# Side-chain changes in a minibinder against a Saccharothrix HEAT repeat protein

Target, a HEAT repeat protein from Saccharothrix: MLADIRTGDPQVANQALLELTYDDPDGDWVEPILLEHLAPKYDVRLRLLATTCLGHLARIHGKITRGTVVPTLRTLLSDPVVGGTAQDALDDIDQFAPAEPRARP

Starting minibinder: GKLESKWELEMYAEIKRVFRRAFDTGKPEEVVEFFRETLESIEDPEQIRRFLNNFALVAKQYRRRWLRRQ

In silico complex, binder last:
Amino acid sequence: MLADIRTGDPQVANQALLELTYDDPDGDWVEPILLEHLAPKYDVRLRLLATTCLGHLARIHGKITRGTVVPTLRTLLSDPVVGGTAQDALDDIDQFAPAEPRARP
Amino acid sequence: GKLESKWELEMYAEIKRVFRRAFDTGKPEEVVEFFRETLESIEDPEQIRRFLNNFALVAKQYRRRWLRRQ
Repeated sequence: MLADIRTGDPQVANQALLELTYDDPDGDWVEPILLEHLAPKYDVRLRLLATTCLGHLARIHGKITRGTVVPTLRTLLSDPVVGGTAQDALDDIDQFAPAEPRARP
Repeated sequence: GKLESKWELEMYAEIKRVFRRAFDTGKPEEVVEFFRETLESIEDPEQIRRFLNNFALVAKQYRRRWLRRQ
């Protein structure tokens, strides 16, 4: 699975990242993998997918490491390629893994 | 349960892509067309309900962005 992400074929790498995100019962393991693949050195399609998958993690598990993930996504908001997708992921995190639990007054 | 499947996550991602494209291009009619075409393609009542719920969720997120553009 991780070797497939490093292949050079964007379609194979994208499918592997999706499968890790969908199938990891412990979102804590895949989260740092997704964060790593946001970096500018990676193919833009993989960066976009990793950004989307962070939103998927929040939806799947109802939790995410907001202290690292949110600031990282905020640094991407001004990026012309991934910024829109980063905002979408931040909205997913707010919706599915909010800082304040659903039991709001 | 089983409706938090790969289908639901992929559909949710597609809804977001359509809204973002419509927002970026200023063409909200593309969202309306996508809604109509997608709804007509779904025959399972539970998938219809999931689509409508996810569509409304994304629309609410993008409504806030559109109002801030003002």

All structures and binding effects described here are computed and would need to be confirmed by experiment.

## Y12W/K16Y/R65K

The starting binder is the first template, the design against which a variant is compared. Its Y12 contacts target R59, D92 and F96, while its K16 and R65 form salt bridges with target D92 and D88/D91, respectively. The predicted effect of Y12W/K16Y/R65K is strongly unfavorable for binding. No reliable complex emerges. Added bulk and altered charge pairing may both contribute, but their effects cannot be separated.

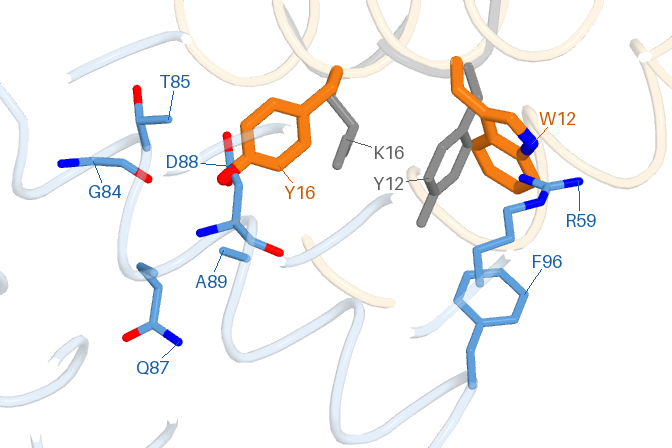
Y12W and K16Y overlaid on the template pose near target R59, D88 and F96, with old side chains gray, new ones orange and target residues blue. Only one of the repeated predictions is pictured each time, with dashes for its possible hydrogen bonds; the description keeps to bonds found in a majority of the models.

## L9I/N54E

Binder L9, in helix 1, lies against target Y22, H56, R59 and I60; binder N54, in helix 3, hydrogen-bonds to target R59. The modelled interaction between the target and the L9I/N54E variant is essentially unaffected, and the template is kept. E54 forms a salt bridge with target R59, but binder E8 loses its own, and I9 no longer reaches that arginine. Gains and losses plausibly cancel.

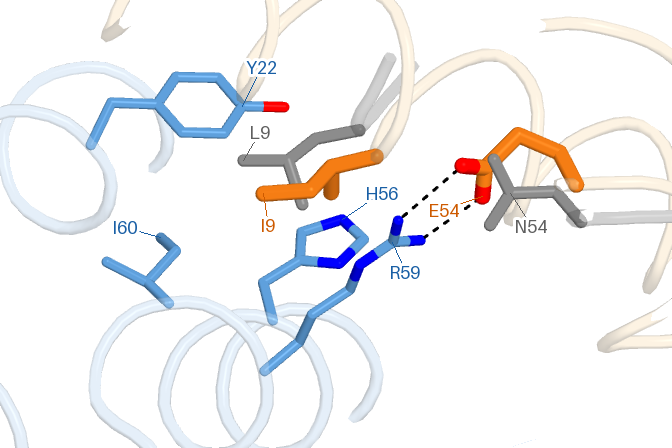
L9I and N54E beside target Y22, H56, R59 and I60.

## Y12H/E33R

Binder Y12 packs against target R59 and F96 and hydrogen-bonds to target D92, whereas E33, in helix 2, has no stable target contact. If Y12H/E33R is made, predicted binding drops sharply. The variant has no dependable pose, leaving it unclear whether the smaller ring, the charge reversal or their combination is responsible.

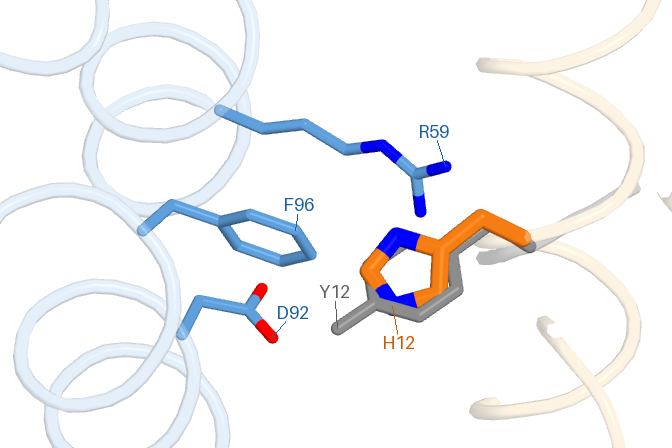
Y12H with target R59, D92 and F96.

## Y12H/N53E/N54S

This variant changes two binder residues that touch target R59, Y12 and N54, along with N53, which makes no steady contact. When introduced, Y12H/N53E/N54S is predicted to impair binding severely. No convincing complex forms. Shortening both side chains may leave target R59 poorly supported, although no change is tested alone.

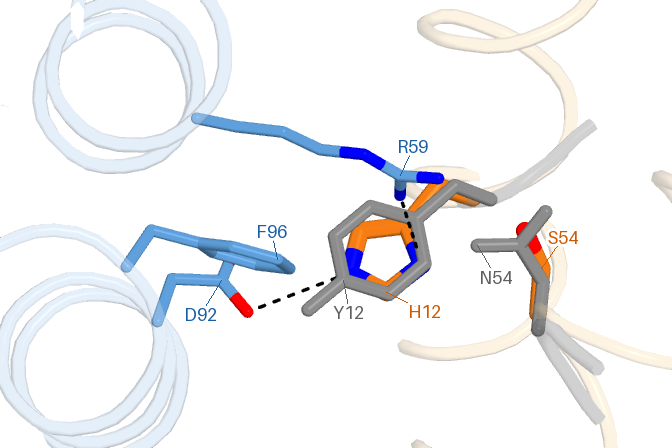
Y12H and N54S near target R59, D92 and F96.

## K6R

Binder K6, early in helix 1, rests against target Y22. Binding is evaluated for K6R, which is predicted to help. R6 keeps that contact and adds salt bridges to target E19 and D23, probably because its broad guanidinium group can engage carboxylates that lysine does not. This variant becomes the template.

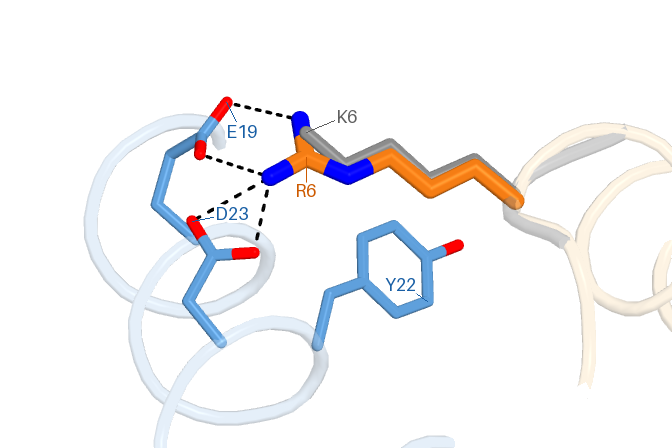
K6R with target E19, Y22 and D23.

## E10K/R20Q

In the template, binder E10 touches target Y22, while binder R20 forms a salt bridge with target D88 and hydrogen-bonds to the backbone of target G84. The computed effect of E10K/R20Q is highly unfavorable, and no pose can be trusted. Glutamine cannot supply the salt bridge, and K10 may disturb the contact with target Y22; either could account for the result.

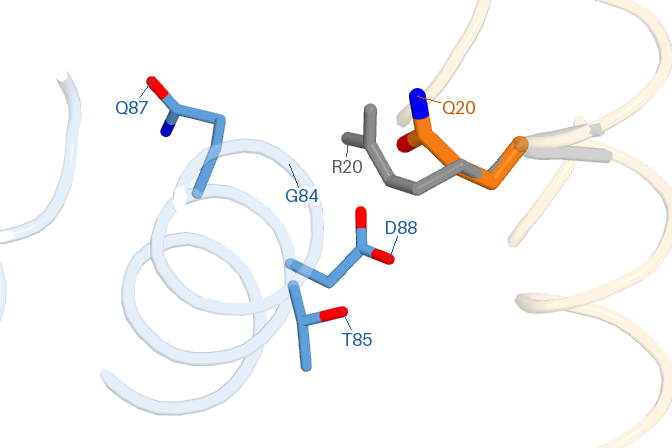
R20Q superimposed on the template pose near target G84, T85, Q87 and D88.

## E4W/L9Q/K16N

Binder E4, in the N-terminal loop, pairs with target R59. Binder L9 contacts target Y22, R59 and I60, and binder K16 contacts target D88 and D92. The predicted interaction with the E4W/L9Q/K16N variant suffers greatly. The model finds no reliable arrangement. A polar amide at position 9 may suit the leucine's packing site poorly, but the other changes confound that reading.

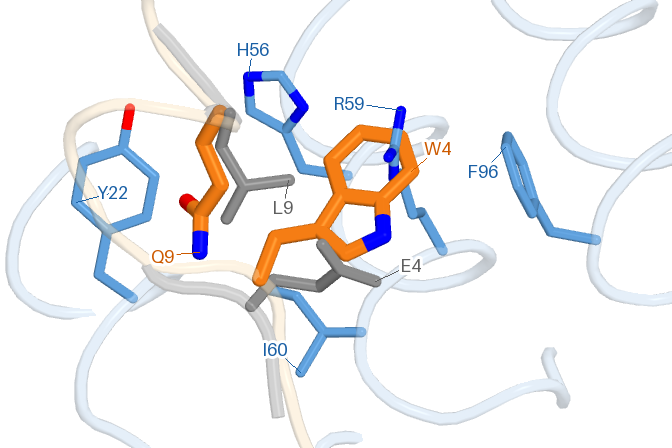
L9Q and E4W overlaid on the template pose near target Y22, H56, R59 and I60.

## Y12Q/R20S/L57F

Binder Y12 and L57 both touch target F96, with L57 also meeting target Q95; binder R20 pairs with target D88. With Y12Q/R20S/L57F, expected binding falls steeply and the pose is unresolved. Reshaping the packing around target F96 while removing a salt bridge may be more than the interface can accommodate.

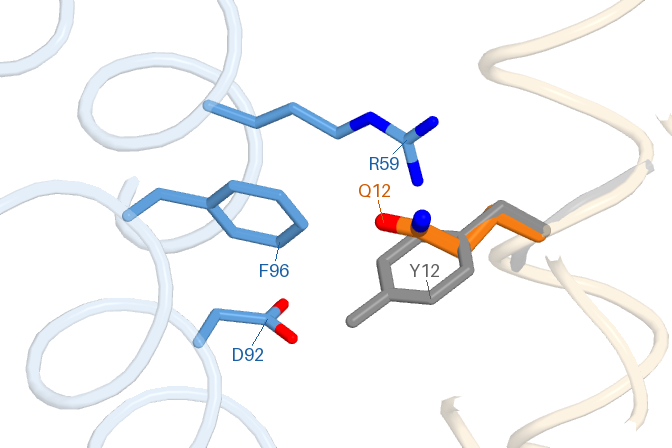
Y12Q placed on the template pose beside target R59, D92 and F96.

## L9D/Y12H/Q61N

Binder L9 and Y12 together cover target Y22, R59, I60 and F96, and binder Q61 lies against target D91. Introducing L9D/Y12H/Q61N greatly impairs predicted binding. No credible complex is obtained. Burying aspartate where leucine packed is a plausible penalty, though it is not isolated here.

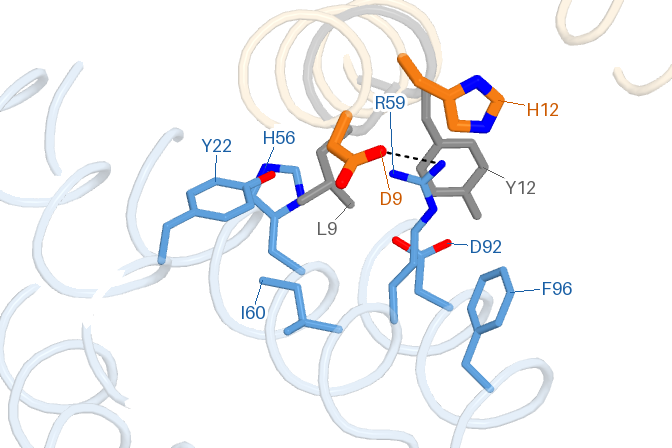
L9D and Y12H among target Y22, H56, R59, I60, D92 and F96.

## E4R/A13V

Binder E4 forms a salt bridge with target R59, and binder A13 only grazes target T52 and H56. On evaluation, E4R/A13V hurts predicted binding. R4 makes no lasting contact and V13 gains none, while binder L9 loses target R59 and binder Y12 loses target F96. Repulsion between the arginines, or a shift caused by the branched valine, could loosen this packing.

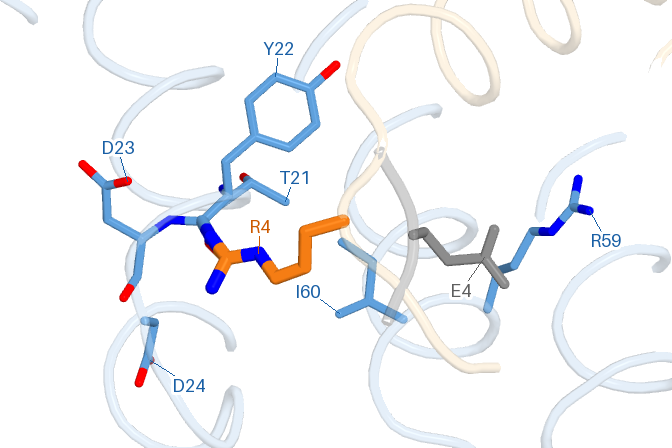
E4R near target Y22, D23, R59 and I60.

## G1Q/K16Q/P45E

Binder G1 brushes target I60, K16 touches target D88 and forms a salt bridge with target D92, and P45, in helix 3, has no steady contact. The predicted effect of G1Q/K16Q/P45E is favorable, and it joins K6R in the template. Q16 still touches target D88 and now hydrogen-bonds to target D92, so a positive charge appears dispensable here. Binder R20 trades its hydrogen bond to target G84 for packing against target T85. Neither Q1 nor E45 engages the target, and the contacts do not identify the source of the gain.

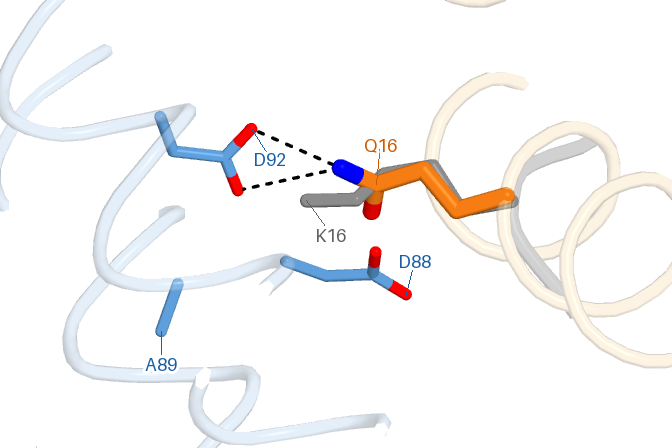
K16Q with target D88, A89 and D92.

## L9Q/E10F/R20T

Binder L9 packs against target Y22, H56, R59 and I60, E10 hydrogen-bonds to target Y22, and R20 pairs with target D88. The computed interaction with the L9Q/E10F/R20T variant suffers badly, with no well-defined pose. Each change removes the chemistry behind an existing contact, so any of them could contribute.

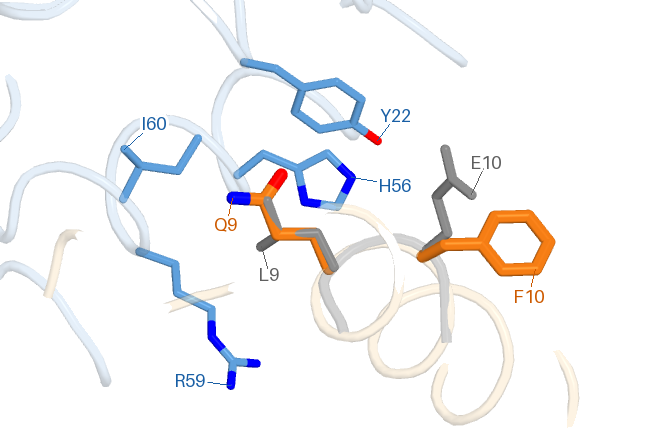
L9Q and E10F overlaid on the template pose near target Y22, H56, R59 and I60.

## Y12H/F19H

Binder Y12 still contacts target R59, D92 and F96, while binder F19, further along helix 1, makes no stable target contact. If Y12H/F19H is made, predicted binding goes up, and both changes enter the template. H12 gives up the packing on target F96 but hydrogen-bonds to both target R59 and D92, as an imidazole with a donor and an acceptor can. H19 does not engage the target. The earlier Y12H variants had different accompanying changes and lacked Q16, so histidine's suitability probably depends on context.

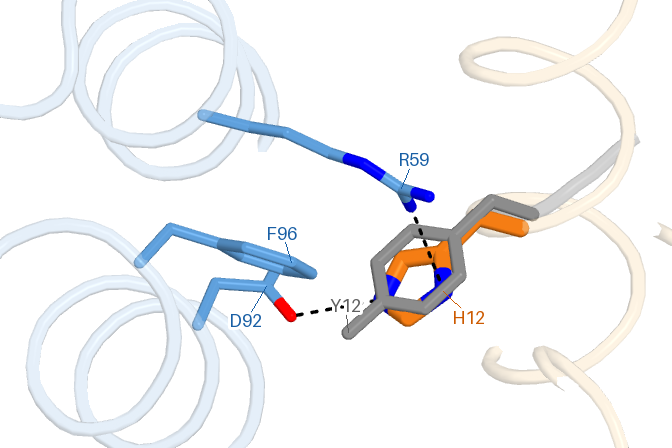
Y12H with target R59, D92 and F96.

## K27R/D44S/L57I

Binder K27 and D44 occupy loops without steady target contacts, and binder L57 packs against target Q95 and F96. When introduced, K27R/D44S/L57I is expected to impair binding markedly, and no reliable complex is found. Beta-branched isoleucine may fit this helical site poorly, or the loop changes may disturb the fold.

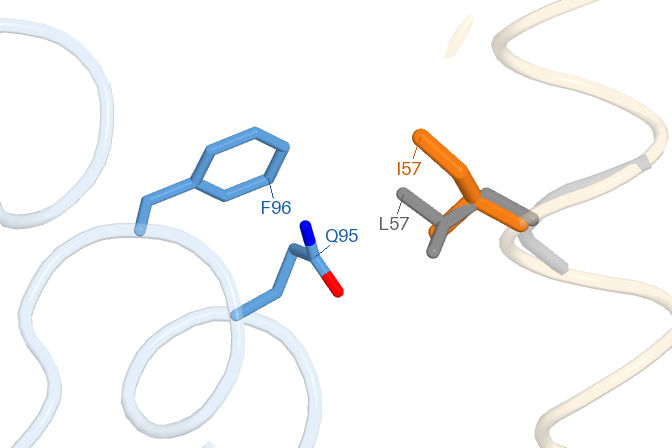
L57I superimposed on the template pose beside target Q95 and F96.

## E4P/R36E

Binder E4 packs and pairs with target R59, whereas binder R36, in helix 2, has no persistent target contact. Binding is assessed for E4P/R36E, which is predicted to help and is carried forward. P4 retains the packing without the salt bridge, and E36 stays off the interface. Proline may steady the loop, or the charge reversal may act indirectly. The result suggests that losing this salt bridge does not by itself explain the earlier outcomes at position 4.

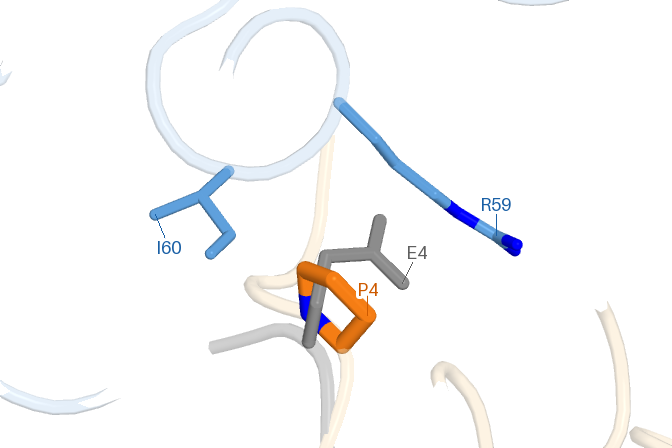
E4P beside target R59 and I60.

## N54Q

Binder N54 hydrogen-bonds to target R59. The modelled effect of N54Q is strongly unfavorable, so the template stands. Q54 keeps the hydrogen bond and adds packing against target R59, while binder E8 loses its packing there. These small differences do not explain so large a decline, particularly as the similarly sized glutamate was tolerated alongside L9I.

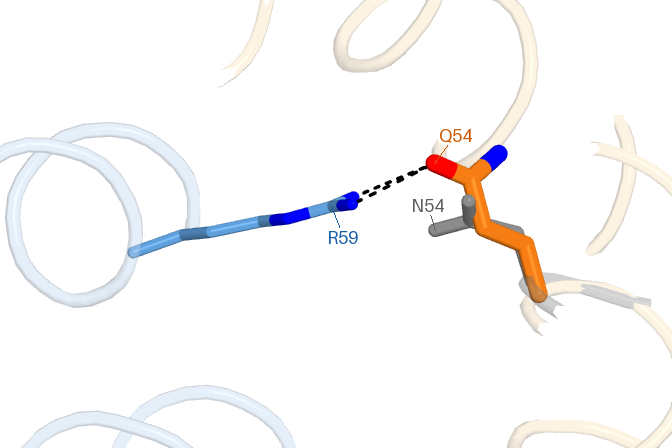
N54Q with target R59.

## The resulting design

The best design carries G1Q/E4P/K6R/Y12H/K16Q/F19H/R36E/P45E. It has a confidently modelled interface and is predicted to bind far better than the starting binder.

Final sequence: QKLPSRWELEMHAEIQRVHRRAFDTGKPEEVVEFFEETLESIEDEEQIRRFLNNFALVAKQYRRRWLRRQ

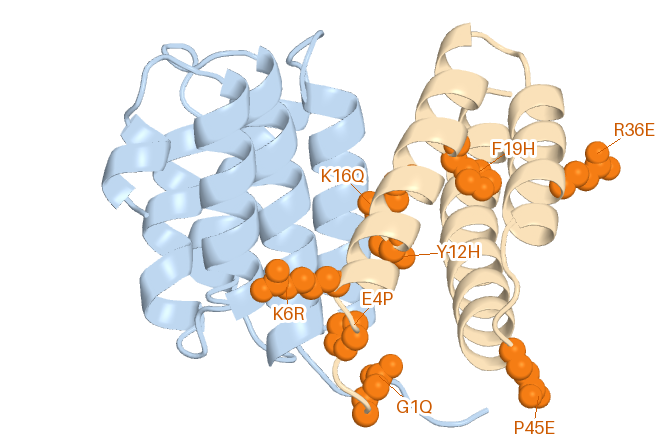
The final complex, with the target pale blue, the binder pale orange and side chains that differ from the start shown as orange spheres.

## What the predictions favor

The predictions favor a binder whose helices 1 and 3 surround target R59 and complement the acidic residues on either side. Arginine at binder position 6, the only improvement traced to a single change, reaches target E19 and D23. Binder R20 pairs with target D88, and binder R65 with target D88 and D91. Neutral hydrogen bonding suits binder Y62 at target D88 and Q16 at target D92.

Around target R59, the favored binder residues are proline at 4, glutamate at 8, asparagine at 54 and, in the final context, histidine at 12, which also reaches target D92. Nonpolar packing comes from binder L9 against target Y22, H56 and I60, with isoleucine apparently tolerated, and from binder L57 against target Q95 and F96.

The clearest change to avoid is N54Q. Polar residues at binder position 9, arginine at 4 and replacements of R20 or L57 also accompany weaker predicted binding, but only in combination with other changes, so those cautions are provisional.